# Tuning a nanobody against a helical target

The starting design is a nanobody that rests against a mostly helical surface of coiled-coil-helix-coiled-coil-helix domain-containing protein 7.

Target sequence: MSRNVQRLRDHDTNPCLAETDASRQCMDDNNYRKDMCASYFLKYKNCRKFWHAIMIQRRRDDVKPNMPTADERENILKSIGGTPY

Starting nanobody: QVQLVESGGGLVQAGDSLRLSCAASGRSSLIFAAGWFRQALGKEREFVAVIDLIFDDTYYTDSVKGRFTISRDNAKNTVYLQMNSLKPEDTAVYYCARSTTYNKDLWYLPEVYDYWGQGTQVTVSS

Computed backbone of the complex, before any changes:
């Protein structure tokens, strides 16, 4: 990965970076057996669904940016008591 | 401020079906759950059903399980309660509600709902 590709892993543009990394780590640890990592894939999928739903509500309400920034996401997760995925 | 408007109530006979609707309008904080509650005369408001507006998981009180179905239409910002096989015991004022709390273990409690409709009467005769 080039050093300039870090924006693809930018916390403001990728709300599910940690879940991506956790899924990759699970596969690396389990010889790429998908059945051993199903819970991690589910968490990633749910992370994507959660933040997409939030983005849609913000778009409806004309809140910019529609996808919350990393700081805004941290505040949202605090307000609901932790991650729901 | 979110405004909730219920419709679809009425007088029916036991065994009939009704579909309640709850249209939401206005600006709000983030909304995570939409629920239906009911209050029979002389009783406390009780939980009926809730839908997680993020993941679409649904939860029901035991007395309506298998007969009632909660659903939603995102484009219309509307939540529905399909009530089949109605019984006289289902007679109540039905209220829709929305919650800014994201905790499924608390969604059966009226106290965690921030927005309420005015209610619609459902009467089921013998």
């Amino acid at each position: 990965m080039s050093r300039n590709v870090q924006r693809l892993r930018d916390h403001d543009t990728n709300p599910c970076l940690a879940e991506t990394d956790a899924s990759r780590q699970c596969m690396d640890d389990n010889n790429y057996r998908k059945d051993m990592c199903a819970s991690y894939f589910l968490k990633y999928k749910n992370c994507r669904k959660f933040w997409h739903a939030i983005m849609i509500q913000r778009r409806r309400d004309d809140v910019k940016p529609n996808m919350p920034t990393a700081d805004e996401r941290e505040n949202i997760l605090k307000s609901i008591g932790g991650t729901p995925y | 401020q979110v405004q909730l408007v219920e419709s679809g109530g009425g007088l029916v006979q036991a065994g009939d079906s009704l579909r309640l609707s709850c249209a939401a309008s206005g600006r709000s904080s983030l909304i995570f759950a939409a629920g239906w509650f009911r209050q029979a005369l002389g009783k406390e408001r009780e939980f009926v059903a809730v839908i997680d507006l993020i993941f679409d998981d649904t939860y029901y009180t035991d007395s309506v399980k298998g007969r009632f179905t909660i659903s939603r239409d995102n484009a219309k910002n509307t939540v529905y309660l399909q009530m089949n096989s109605l019984k006289p015991e289902d007679t109540a004022v039905y209220y829709c509600a929305r919650s800014t709390t994201y905790n499924k273990d608390l969604w059966y409690l009226p106290e965690v709902y921030d927005y309420w409709g005015q209610g619609t009467q459902v009467t089921v005769s013998s």

Residues are numbered sequentially along each chain, without an antibody numbering scheme. All structures and outcomes here are predictions, with no affinity measurements behind them.

All three binding loops take part. In CDR1, R27 hydrogen-bonds to the backbone of target D61, and the I31 backbone bonds to target Q57. L30 lies against target I54, Q57 and I76, and F32 against target F50, I54 and I80. In CDR2, the binder's own I54 meets target F50 and A53, while F55 covers target N46, K49 and F50. In CDR3, Y102 rests on target I80 and P84.

Each mutation is made in the nanobody and judged against the working design, the best one so far.

## 1. What does F55L do in CDR2?

Prediction: F55L is expected to hurt badly. The phenylalanine ring spans target N46, K49 and F50, and with leucine the complex cannot be modelled reliably. A smaller, branched side chain probably covers this patch less well.

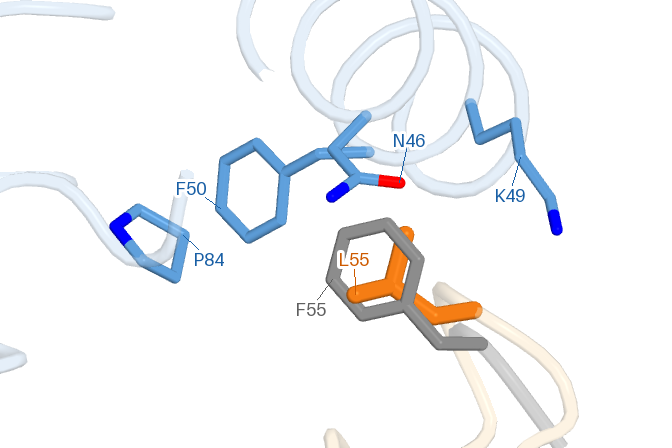
F55L beside target N46, K49, F50 and P84, with the old side chain gray, the new one orange and the target blue. Dashes in these pictures mark polar contacts in a single prediction; the description keeps to bonds found in a majority of the models.

## 2. How does I54Y fare in CDR2?

Prediction: I54Y is a far poorer predicted binder. Isoleucine fits against target F50 and A53, whereas the tyrosine design finds no dependable placement. Its long ring may crowd the helix.

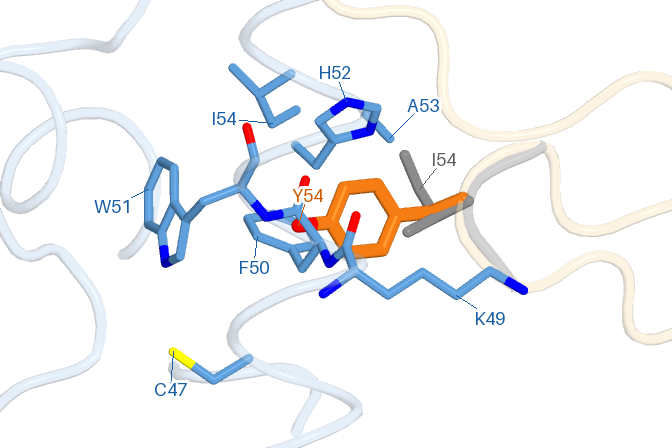
I54Y overlaid on the earlier pose, near target F50 and A53.

## 3. What follows from Y102M in CDR3?

Prediction: Y102M is predicted to improve binding and becomes the working design. Methionine keeps tyrosine's contacts with target I80 and P84, and its flexible, nonpolar chain may fit them more comfortably. Elsewhere, the binder's framework residue N74 gains a hydrogen bond to target R60.

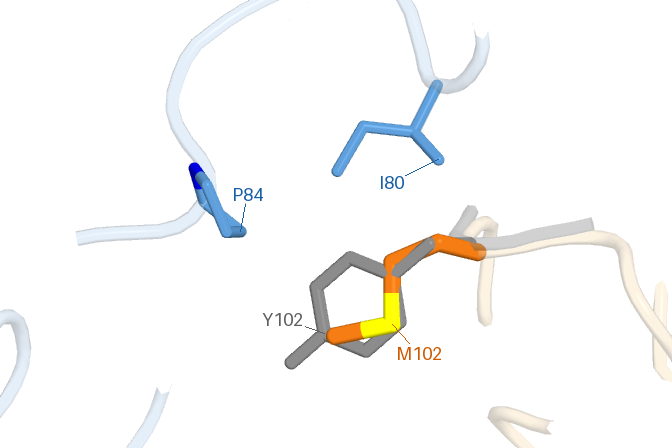
Y102M beside target I80 and P84.

## 4. What happens with G26A in CDR1?

Prediction: G26A underperforms in silico. Glycine grazes target D61, alanine grazes both R60 and D61, and the binder's R27 gains a backbone hydrogen bond to D61. These contacts do not explain the decline, though the loop may need glycine's flexibility.

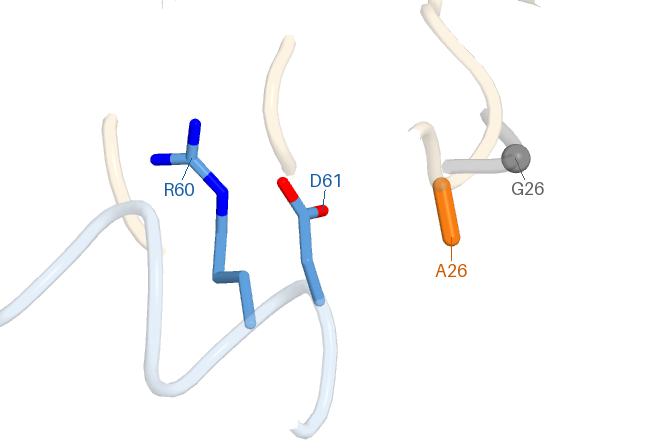
G26A near target R60 and D61.

## 5. How does I31K play out in CDR1?

Prediction: I31K is predicted to bind much worse. I31 bonds to target Q57 through its backbone, which lysine could also do, yet the new pose is uncertain. The isoleucine side chain may support the loop's shape.

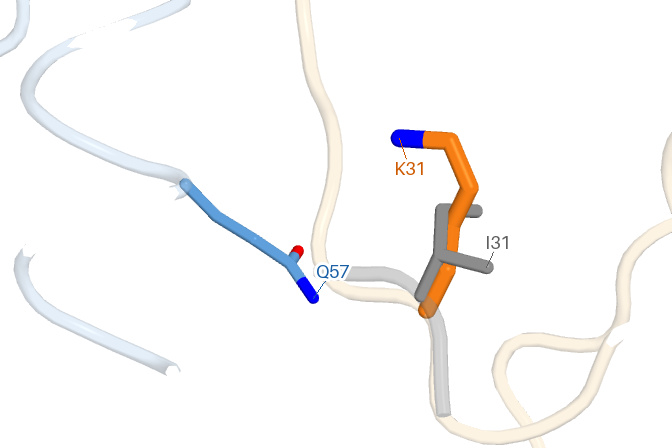
I31K overlaid on the earlier pose, near target Q57.

## 6. What does F55Y do in CDR2?

Prediction: F55Y is expected to hurt. Tyrosine still contacts target N46 and K49 and adds a hydrogen bond to the N46 backbone, but it leaves F50. Binder N74 also loses its backbone bond to target R60. The new polar contact apparently does not repay these losses.

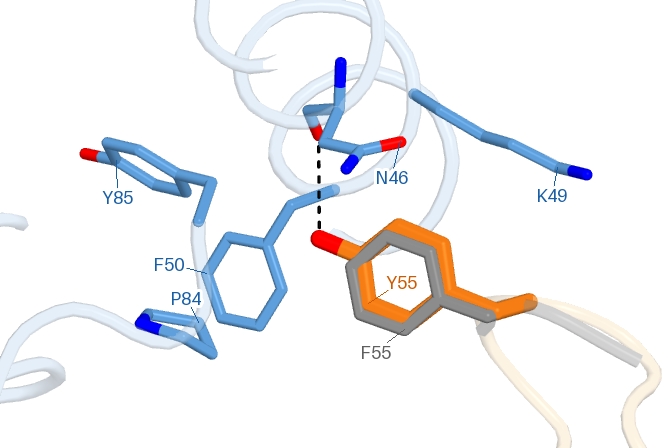
F55Y among target N46, K49, F50, P84 and Y85.

## 7. What comes of S29A in CDR1?

Prediction: S29A is predicted to impair binding severely. Serine only brushes target Q57, yet the alanine design has no trustworthy pose. So faint a contact does not account for the result.

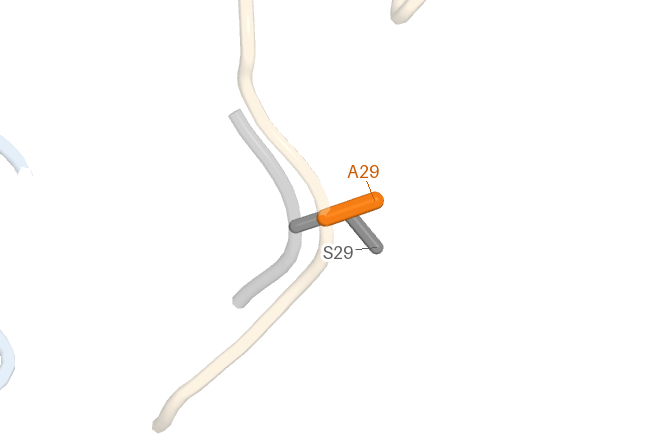
S29A, with no target residue close enough to be drawn.

## 8. And S29Y at the same position?

Prediction: S29Y is a better predicted binder, and it joins Y102M in the working design. Where serine skimmed target Q57, tyrosine lies against target R58 and hydrogen-bonds to it, while its backbone bonds to target D61. Tyrosine suits arginine, offering a flat ring and a polar tip.

Its neighbours change too. Binder S28 gains contact with target Q57 and R60, including a backbone bond to Q57, while L30 stops packing against target I54 and Q57. The benefit may come from the whole loop resettling.

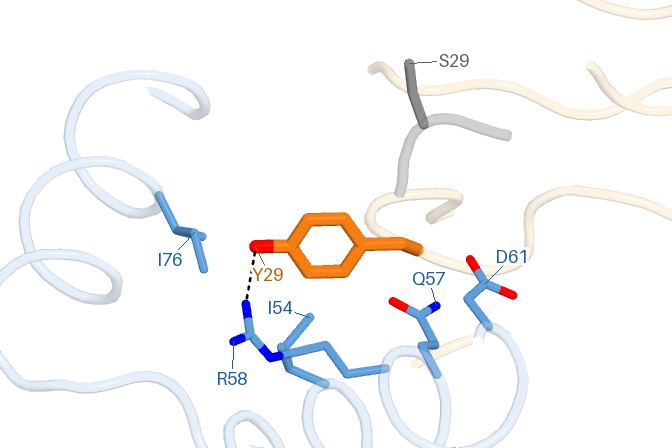
S29Y with the old binder overlaid on the new pose, near target Q57, R58 and D61.

## 9. How does R27L fare in CDR1?

Prediction: R27L underperforms heavily in silico. By now arginine makes only glancing contact with target D61, but leucine leaves the docking unresolved. Losing a positive charge near that aspartate may matter.

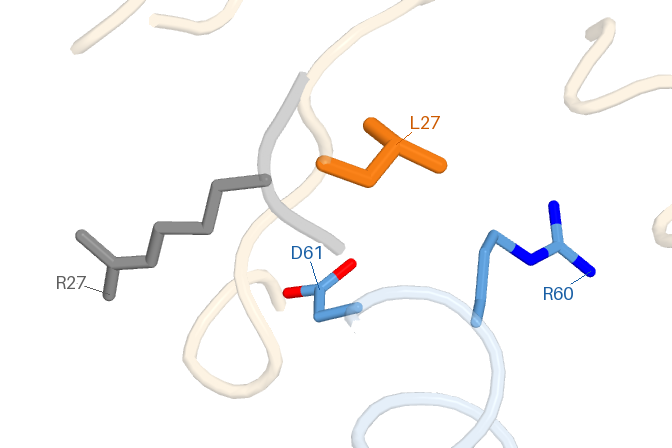
R27L overlaid on the earlier pose, near target R60 and D61.

## 10. What follows from G26N in CDR1?

Prediction: G26N is expected to hurt greatly. Glycine hardly reaches target D61, and asparagine yields no reliable complex. Together with G26A, this suggests the loop has little tolerance for a side chain here.

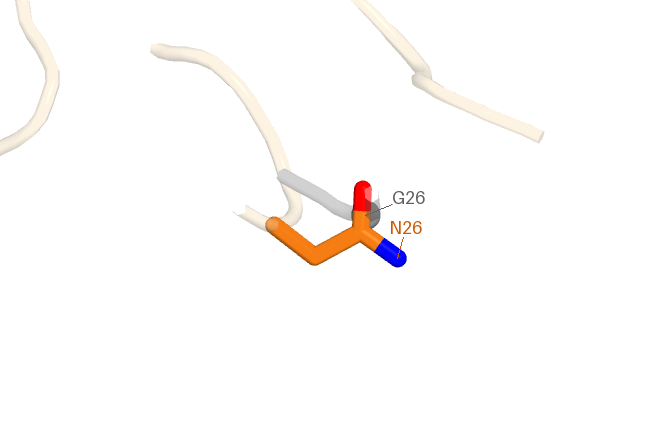
G26N overlaid on the earlier pose, with no target residue close enough to be drawn.

## 11. What does F55Y do with Y29 in place?

Prediction: This time F55Y is a much poorer predicted binder. Phenylalanine still covers target N46, K49 and F50, while the tyrosine design cannot be placed with confidence. In both backgrounds, the added hydroxyl seems a poor match for this patch.

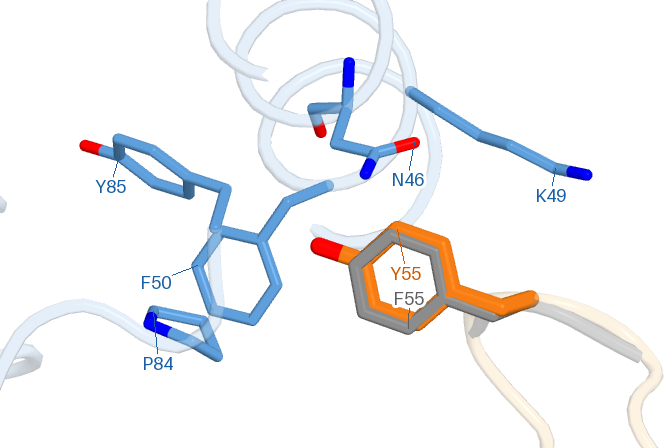
F55Y overlaid on the earlier pose, near target N46, K49 and F50.

## 12. What happens with L30I in CDR1?

Prediction: L30I is predicted to bind far worse. Leucine touches target I76 and bonds through its backbone to target Q57; with isoleucine, the arrangement becomes doubtful. Moving the branch closer to the backbone may disturb both contacts.

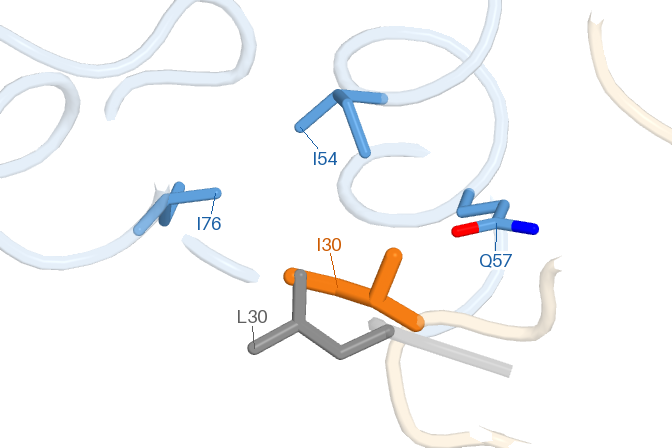
L30I near target I54, Q57 and I76.

## 13. How does R27H play out in CDR1?

Prediction: R27H is predicted to impair binding sharply. Histidine presses against target D61 and hydrogen-bonds to it, where arginine was barely in contact. However, binder S28 loses its packing against target Q57 and R60. That loss may outweigh the new bond, and histidine, like leucine, lacks arginine's dependable charge.

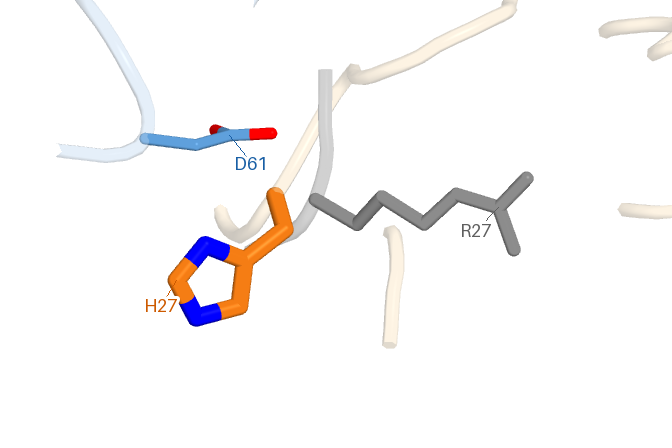
R27H beside target D61.

## 14. What comes of I54L in CDR2?

Prediction: I54L is expected to hurt considerably. Isoleucine sits against target F50 and A53, and its isomer gives no credible pose. With tyrosine also disfavored, shape appears to matter as well as hydrophobicity.

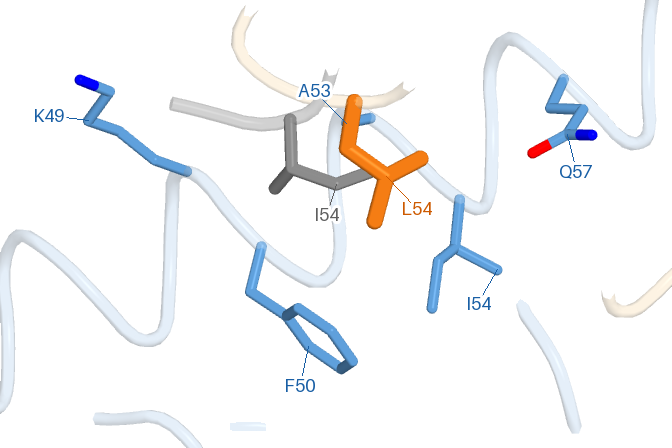
Binder mutation I54L near target K49, F50 and A53.

## 15. What does I31L do in CDR1?

Prediction: I31L underperforms by a wide margin in silico. The backbone bond to target Q57 does not explain why leucine, like lysine, leaves the pose in doubt. Both lack isoleucine's branch next to the backbone, which may steady the loop.

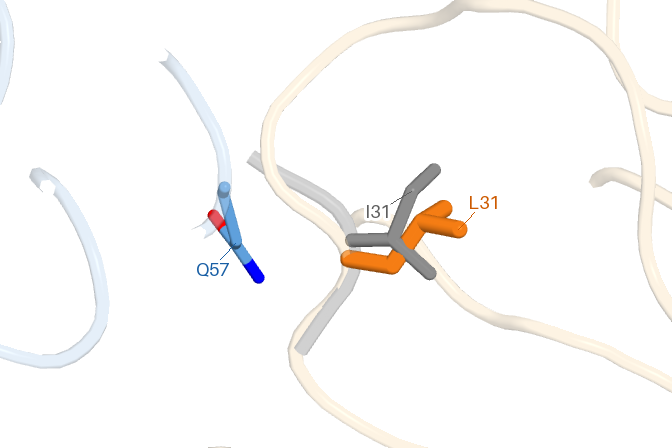
I31L overlaid on the earlier pose, near target Q57.

## 16. How does F55M fare in CDR2?

Prediction: F55M is predicted to bind much worse. Replacing the ring that covers target N46, K49 and F50 with a flexible chain gives no convincing complex. Taken with leucine and tyrosine, this points to a preference for a flat, wholly nonpolar side chain.

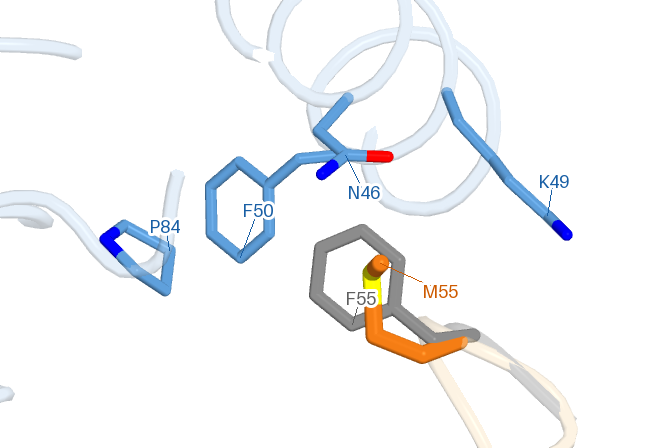
F55M overlaid on the earlier pose, near target N46, K49 and F50.

## 17. What follows from S28T in CDR1?

Prediction: S28T outperforms the working design in silico and is kept. Threonine retains serine's backbone bonds to target Q57 and D61, its side-chain bond to D61 and its packing against Q57. It gives up packing against target R60 but adds a hydrogen bond to the Q57 backbone. The extra methyl may hold the hydroxyl in a useful orientation.

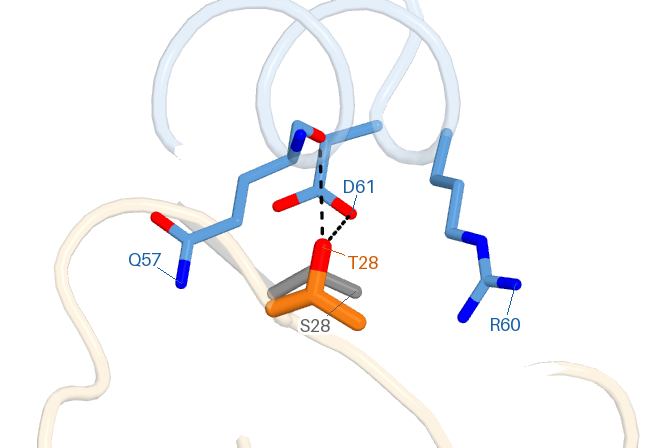
S28T beside target Q57, R60 and D61.

## What this target wants

The best design overall is S28T/S29Y/Y102M. It has a confidently modelled interface and is a far better predicted binder than the starting design.

Final nanobody: QVQLVESGGGLVQAGDSLRLSCAASGRTYLIFAAGWFRQALGKEREFVAVIDLIFDDTYYTDSVKGRFTISRDNAKNTVYLQMNSLKPEDTAVYYCARSTTMNKDLWYLPEVYDYWGQGTQVTVSS

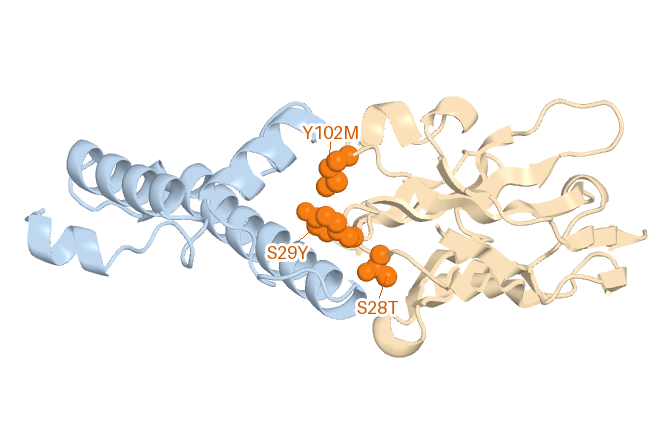
The final complex, with the target pale blue, the binder pale orange and the mutated side chains as orange spheres.

At the polar patch of target Q57, R58, R60 and D61, the predictions favor hydrogen bonding. Binder T28 supplies a small hydroxyl-bearing side chain, and Y29 a ring with a polar tip against R58. The CDR1 backbone from 28 to 31 and framework N74 complete the network.

Around target F50, A53, I54, I76, I80 and P84, they favor nonpolar side chains of particular shapes: leucine at binder position 30, isoleucine at 54, phenylalanine at 55 and methionine at 102. Binder F32 also lies on this surface, though it is never varied here.

The predictions also favor keeping the binder's G26, R27 and I31, despite their limited side-chain contact with the target. They argue against alanine at 29, against swapping leucine and isoleucine at 30, 31 or 54, and against gaining a hydrogen bond at the cost of existing packing, as F55Y and R27H do.